The surface covered by the binder lay on ribonuclease VapC from Halobacteriales. It ran from the target's N-terminus across two strands and their neighbouring loops to parts of two helices, and it mixed nonpolar, hydroxyl-bearing and charged side chains.

Target sequence: MLFLDTSAILAYKRDESDAVSYLDDNEPWFTSTICIYEFVNGAMWRDDISAHVARQSIGGVRSIDLSETVAMEAARIQNELRHGGDEMSVRDLLIAATARSTGAELVVADEDFETEYLTDLMTVTNLRN

The starting minibinder, 63 residues long: SRLERIRKLYEAHRASFNGFKAEKASSPANEARIDVFRQVALILQRELRAEGVTDLPDESELQ

Co-folded model of the target and the binder:
Amino acid sequence: MLFLDTSAILAYKRDESDAVSYLDDNEPWFTSTICIYEFVNGAMWRDDISAHVARQSIGGVRSIDLSETVAMEAARIQNELRHGGDEMSVRDLLIAATARSTGAELVVADEDFETEYLTDLMTVTNLRN
Amino acid sequence: SRLERIRKLYEAHRASFNGFKAEKASSPANEARIDVFRQVALILQRELRAEGVTDLPDESELQ
Repeated sequence: MLFLDTSAILAYKRDESDAVSYLDDNEPWFTSTICIYEFVNGAMWRDDISAHVARQSIGGVRSIDLSETVAMEAARIQNELRHGGDEMSVRDLLIAATARSTGAELVVADEDFETEYLTDLMTVTNLRN
Repeated sequence: SRLERIRKLYEAHRASFNGFKAEKASSPANEARIDVFRQVALILQRELRAEGVTDLPDESELQ
């Protein structure tokens, strides 16, 4: 069971061998509504398609809503990280907190995603390393 | 099989949701788990139903 960052969804859609192999072996797939926005908006621009068509192109990925309870948990995690000097971007933190709350493994494909700060809190895989 | 993996994940998330809800859980971390485990369980339940599984509880039991 995987929770996919936008970068992992894109790597899969580009048919990158590491992403395809890893995701195909680890169904089902979940993502944040934040990542749904990022993928759909990007695909509408890149491919000149409707939001509906873009969403259907990743119909195998299930979305998890960003709730107030998750936002509150994310704020507490950030406060702890700040005390250690390890503050994350708000976007990355909200995605990570949602993934952690699912019990799924967070999968990213982005060298700039600060997965190092999360390894004591949850299971994280970065396909870029 | 894929269907067996989905069913095991559904049953685990439903059981955990009920367990978290039954605890004297005042912590915000536990509230986030209750909310998100409910969402995951509902999604997986609907997938099992779409695959032809008929002996599933009413979705209202995840409220």

All structures here were predicted, and each verdict on binding was computed from their interfaces, not measured. A script chose the replacements and made each one on the incumbent, the best design up to that point. Replaced residues always belonged to the binder.

The first variant was R49->K, an exchange of one positive side chain for another in helix 2. The starting design could not be placed reliably on the target, so R49 had no contacts to assign. The variant ranked about the same, and the starting design remained the incumbent. Placement was still uncertain with lysine, which left little to learn about this position.

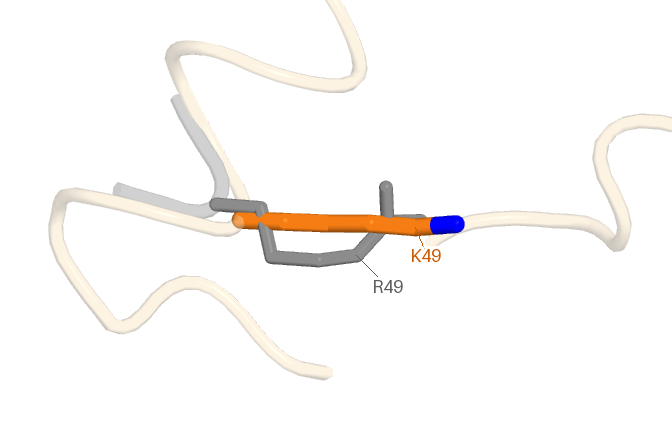
Close-up of R49->K, with the old side chain gray and the new one orange; target residues, blue in close-ups, are too distant to be drawn here. The close-ups each come from a single predicted structure, whose polar contacts are dashed; the discussion ignores those that don't recur across predictions.

L9->V shortened a nonpolar side chain in helix 1, where the leucine likewise had no defined partner. The variant ranked far better and became the incumbent. The binder now took up a definite position, with V9 resting against target M1 and P28. The compact valine may have fitted this nonpolar spot more easily than leucine, although there was no reliable earlier complex against which to check that idea.

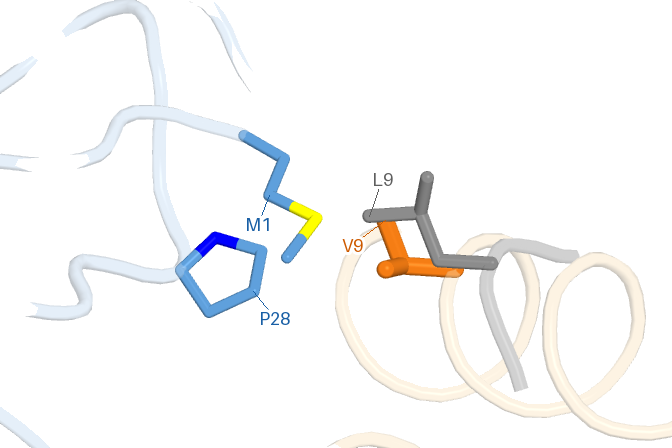
L9->V, shown with target M1 and P28.

E47->T, in helix 2, replaced a glutamate that formed a salt bridge with target R62. The modelled interface deteriorated, and E47 stayed. Threonine only grazed the arginine, and a hydrogen bond from binder D35 to target T69 also disappeared. A short, neutral side chain probably lacked both the reach and the charge to pair with target R62.

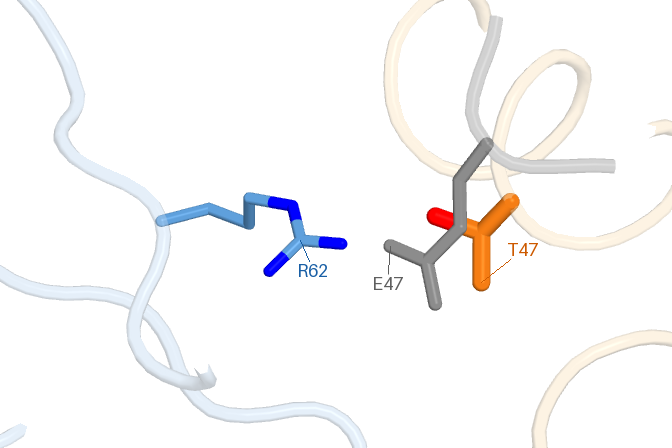
E47->T beside target R62.

F37->W enlarged an aromatic residue of helix 2 that lay against target S101, T102 and G103, where a helix gives way to a loop. The replacement was predicted to be severely damaging and was dropped. With tryptophan, the binder no longer had a dependable position on the target. The site may have had room for a single flat ring but not for the broader indole.

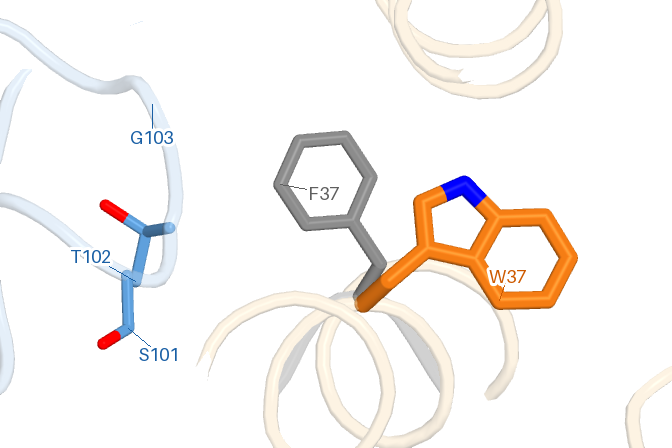
F37->W, with target S101, T102 and G103.

I6->W changed a helix 1 isoleucine that made no consistent contact with the target. This variant ranked far worse, so I6 was retained. The arrangement of the complex became uncertain, which no direct contact of the isoleucine could explain. The bulky ring might have disturbed the binder's own packing or crowded the nearby target loop.

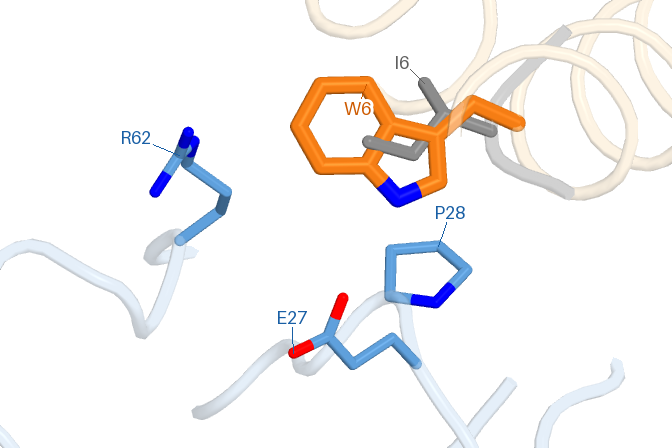
I6->W, with target E27, P28 and R62.

L44->R put a charged residue in place of a helix 2 leucine that nestled against target P28 and F30. The modelled interface deteriorated sharply, and the incumbent stood. No reliable binding position was found for the variant. Proline and phenylalanine rings offer a nonpolar surface well suited to leucine, and arginine was probably too long and too polar to be buried there.

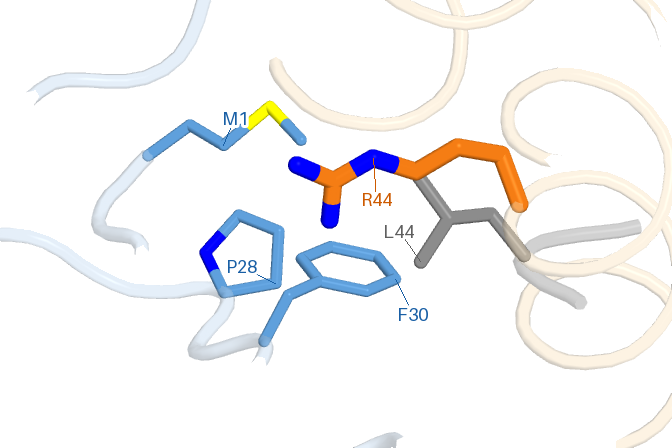
L44->R, with the variant laid onto the earlier design's pose beside target M1, P28 and F30.

P28->V altered the binder's own P28, early in helix 2, which touched target R76. The replacement was predicted to be advantageous and joined V9 in the incumbent. Valine lay against target M72 and E73 instead. Binder A32 also gained contact with target E73, while at the other end of the interface binder R2 stopped packing against target E27. The branched side chain seemed to seat this end of helix 2 more closely on the target helix.

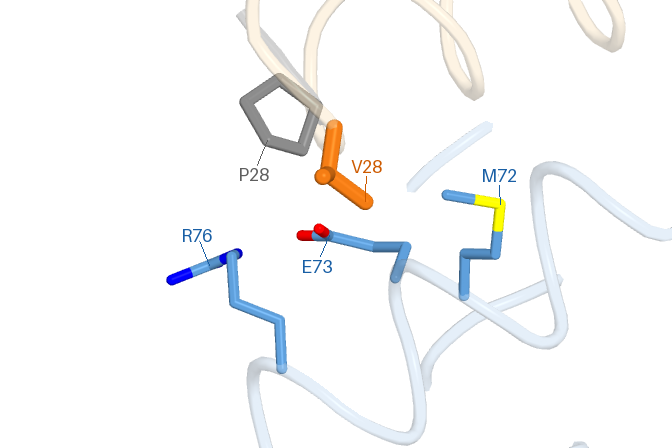
Binder P28->V, with target M72, E73 and R76.

R5->Q removed the charge from a helix 1 arginine that only brushed target E27. The ranking was essentially unchanged, and R5 was kept. Glutamine made the same marginal contact, suggesting that the position contributed little to the interface in this incumbent.

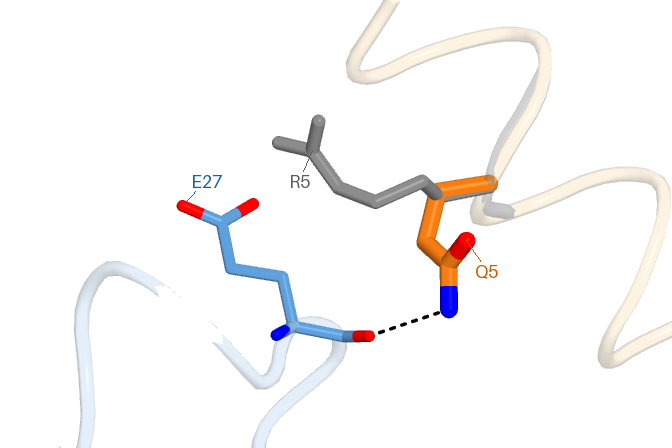
R5->Q beside target E27.

E47->Y placed an aromatic ring at the binder position that was salt-bridged to target R62. It ranked worse than the incumbent and was set aside. Tyrosine leaned against the arginine, and binder R2 regained its packing with target E27, but the salt bridge was gone. Since neither a small nor a large neutral residue had matched glutamate, the negative charge appeared to be what mattered.

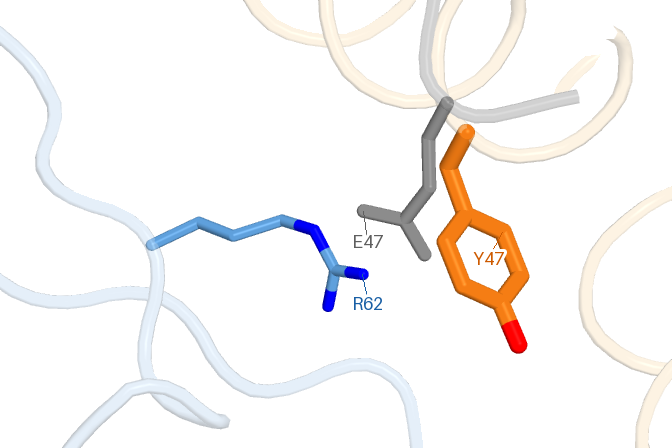
E47->Y beside target R62.

A32->L lengthened a helix 2 side chain that sat against target T69 and E73. It was predicted to be highly damaging, and alanine stayed. Leucine touched those same residues and also reached target V70 and S101. However, binder V28 came away from target M72 and E73, and the backbone of binder A29 lost its hydrogen bond to target E73. The extra bulk probably propped the start of the helix off the surface, costing more than the local contacts returned.

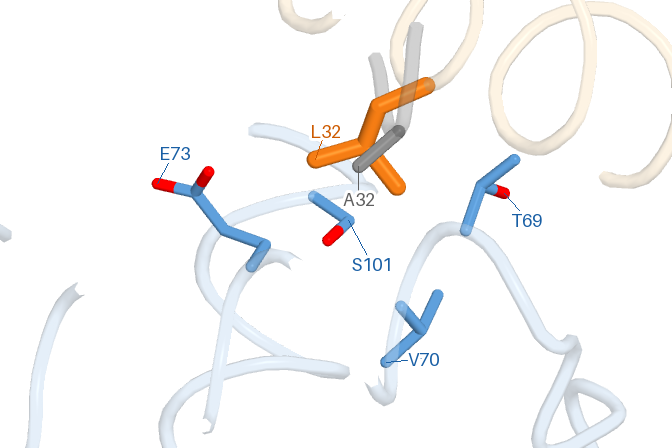
A32->L, with target T69, V70, E73 and S101.

L44->Y substituted an aromatic residue for the leucine lying on target P28 and F30. The variant ranked far worse and was not carried forward. As with arginine, the binder could not be placed with any certainty. Both replacements were larger than leucine and ended in a polar group, which pointed to a site that favored a moderately sized, wholly nonpolar side chain.

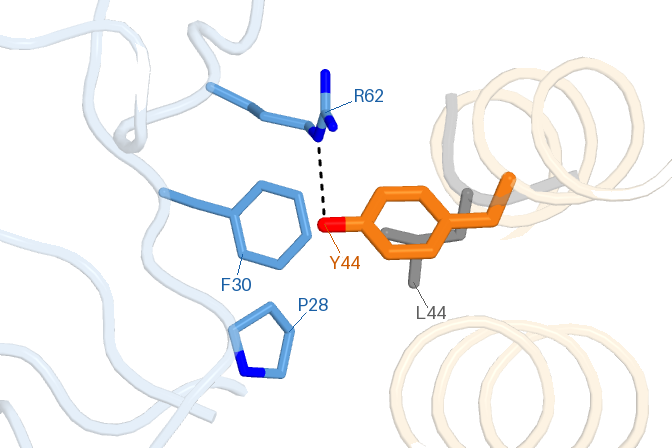
L44->Y, with target P28, F30 and R62.

R2->Q changed an arginine near the binder's N-terminus that made only glancing contact with target E27. The replacement was predicted to be tolerated, with no real gain, and the incumbent was unchanged. Glutamine packed against that glutamate and formed a hydrogen bond with it. At the edge of an interface such a bond competes with water, which may be why it made no difference to the ranking.

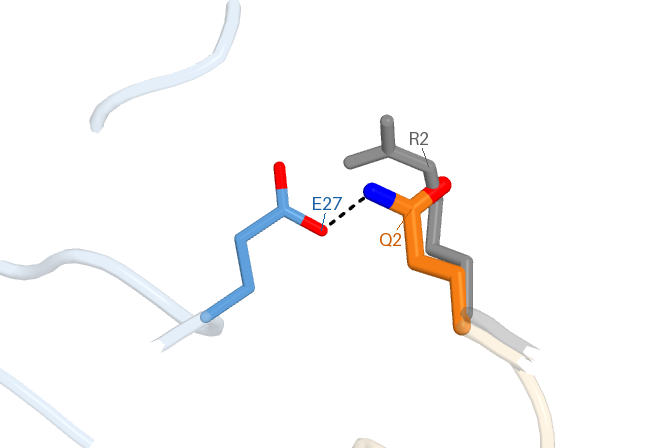
R2->Q beside target E27.

H13->N replaced a helix 1 histidine that rested on target M1 and hydrogen-bonded to the backbone of target T102. The modelled interface deteriorated greatly, so H13 remained. Asparagine scarcely reached the methionine and did not make the hydrogen bond. The changes spread to helix 2, where binder A32 and D35 lost their packing and hydrogen bond, respectively, with target T69, and binder F37 left target S101. Binder R33 also came close to the like-charged target R100. Histidine's reach and ring surface probably helped set the angle of the whole binder.

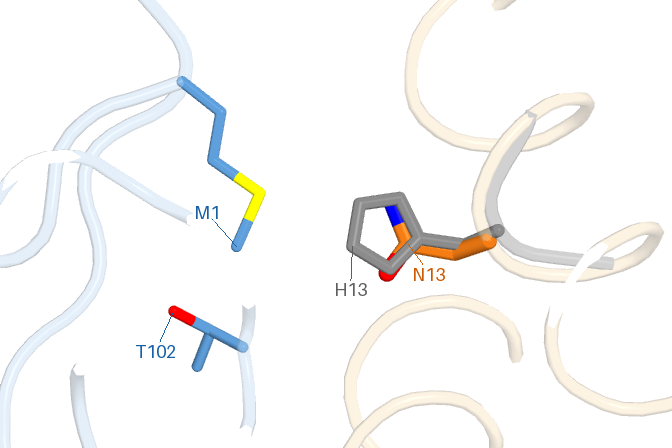
H13->N, with target M1 and T102.

D35->E added a methylene group to a helix 2 aspartate that hydrogen-bonded to target S67 and T69 and also lay against the latter. The variant ranked level with the incumbent, which kept D35. Glutamate preserved the hydrogen bonds, though neither it nor binder A32 now packed against target T69. The target's hydroxyl groups apparently accepted a carboxylate on either length of side chain.

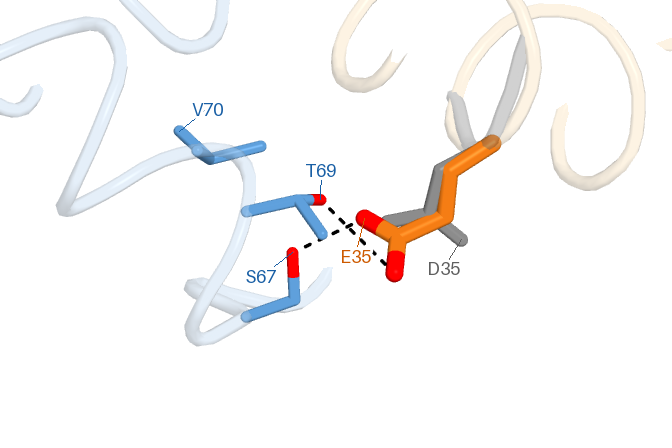
D35->E, with target S67, T69 and V70.

V28->A trimmed the binder valine that contacted target M72 and E73. This was predicted to be damaging, and valine was retained. Alanine touched target R76, as the original proline had, and binder A32 lost its contact with target E73. This return toward the earlier arrangement supported the inference that valine's branches held the helix end in the more favorable position.

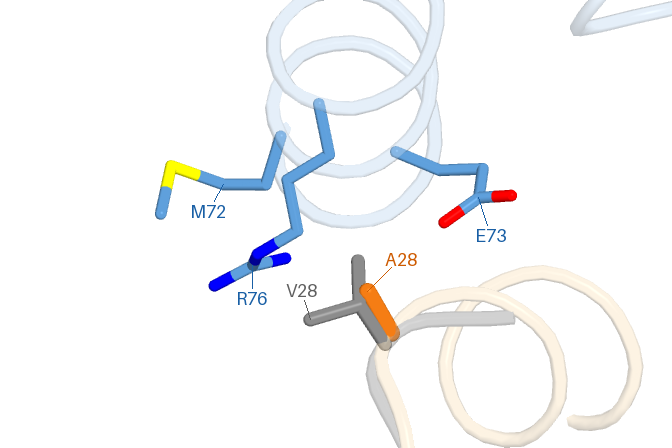
V28->A, with target M72, E73 and R76.

A32->Y introduced a large ring where the binder's alanine met target T69 and E73. The modelled interface deteriorated severely, and the variant was discarded. Tyrosine kept both partners, but binder V28 again parted from target M72 and E73, and binder A29 lost its backbone hydrogen bond. As in the leucine variant, binder R2 and I6 gained contact with target E27 and P28, respectively. The same pattern from two different side chains suggested that bulk at position 32 rocked the binder toward its opposite end.

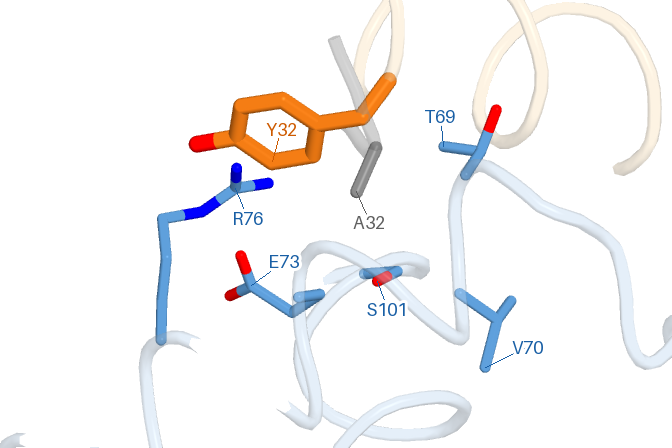
A32->Y, with target T69, V70, E73, R76 and S101.

E31->F swapped a helix 2 glutamate, which only skimmed target T69, for a hydrophobic ring. The modelled interface held steady, and E31 stayed. Phenylalanine made equally little contact, so the side chain probably pointed mostly toward solvent, where added nonpolar area had nothing to cover.

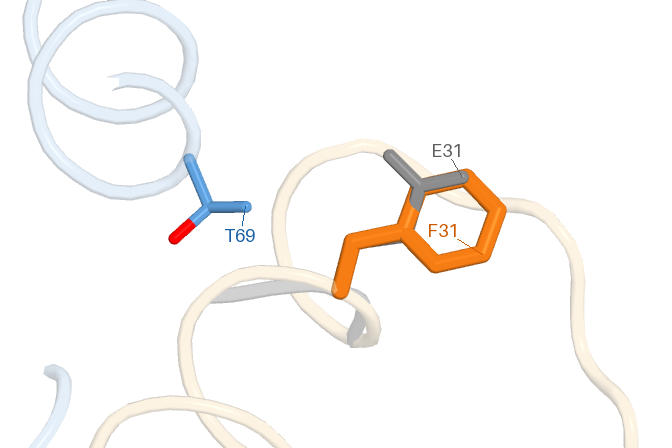
E31->F beside target T69.

V36->G removed the side chain of a helix 2 valine that pressed against target S101 and T102. The modelled interface improved greatly, and this variant became the incumbent. Glycine itself hardly touched those residues, but the backbone of neighbouring binder F37 now hydrogen-bonded to the backbone of target S101. Binder E31 gained packing with target T69 and binder R5 with target E27, while binder D35 lost its hydrogen bond to target T69. Glycine usually costs a helix some stability, but here valine had probably acted as a spacer, and its removal let the two main chains meet.

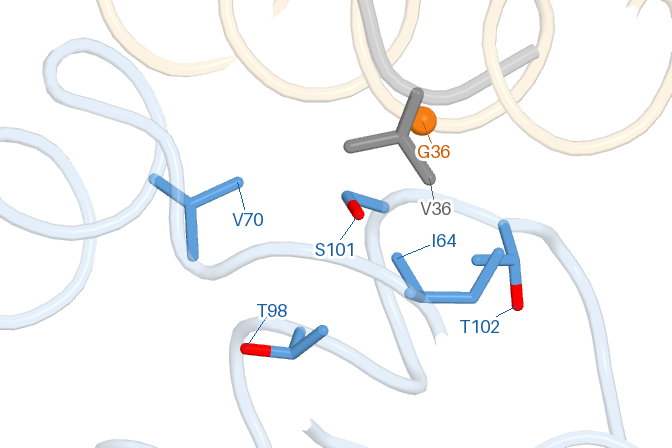
V36->G, with target I64, V70, T98, S101 and T102.

R2->H replaced an arginine that, in the new incumbent, formed a salt bridge with target E27 while lying near the positive charge of target R62. The variant ranked about the same and was not adopted. Histidine hydrogen-bonded to target E27, binder I6 gained contact with target P28, and binder E47 lost its packing against target R62. Giving up the salt bridge may have been offset by relief of the repulsion between the arginines.

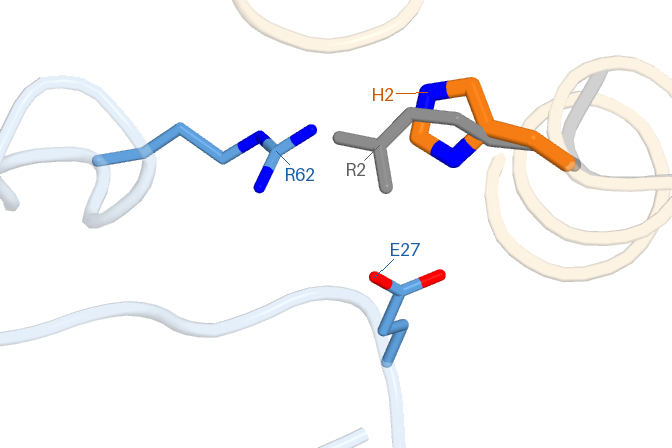
R2->H, with target E27 and R62.

The best design overall carried L9->V/P28->V/V36->G. It ranked far better than the starting design, and its interface was predicted with confidence.

Its sequence: SRLERIRKVYEAHRASFNGFKAEKASSVANEARIDGFRQVALILQRELRAEGVTDLPDESELQ

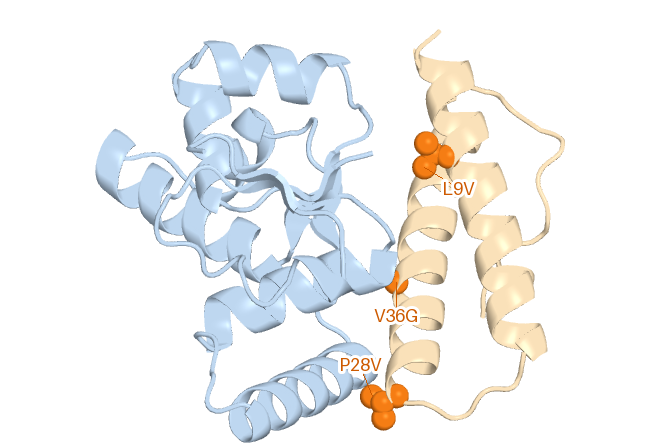
The whole final complex, with the target pale blue, the binder pale orange and the side chains that differ from the start as orange spheres.

The predictions favored a binder that laid helix 2 close along this target, with helix 1 supporting it near the target's N-terminus. Close approach appeared to need small residues at two binder positions: alanine at 32, facing target V70 and E73, and glycine at 36, facing target S101 and T102. Nonpolar contacts were best made by side chains of matched size, namely binder V9 on target P28, binder V28 on target M72 and E73, binder F37 over target S101 to G103, and binder L44 on target F30. Binder V40 and I43 also covered target F30, and binder Q39 hydrogen-bonded to the backbone of target D65, but these positions were never varied.

Among polar contacts, the predictions favored histidine at binder position 13, spanning target M1 and the backbone of target T102, and a negative charge at 47, opposite target R62. Either acidic residue served at 35, and binder positions 2, 5 and 31 accepted the replacements tried. The changes to avoid were added bulk at 32, a return to the larger residues at 9 or 36, tryptophan at 6 or 37, a large polar-tipped side chain at 44, shortening at 13 or 28, and loss of the charge at 47. Extra contacts at one residue were a poor guide to the ranking, and the models preferred side chains that let the rest of the binder settle against the target.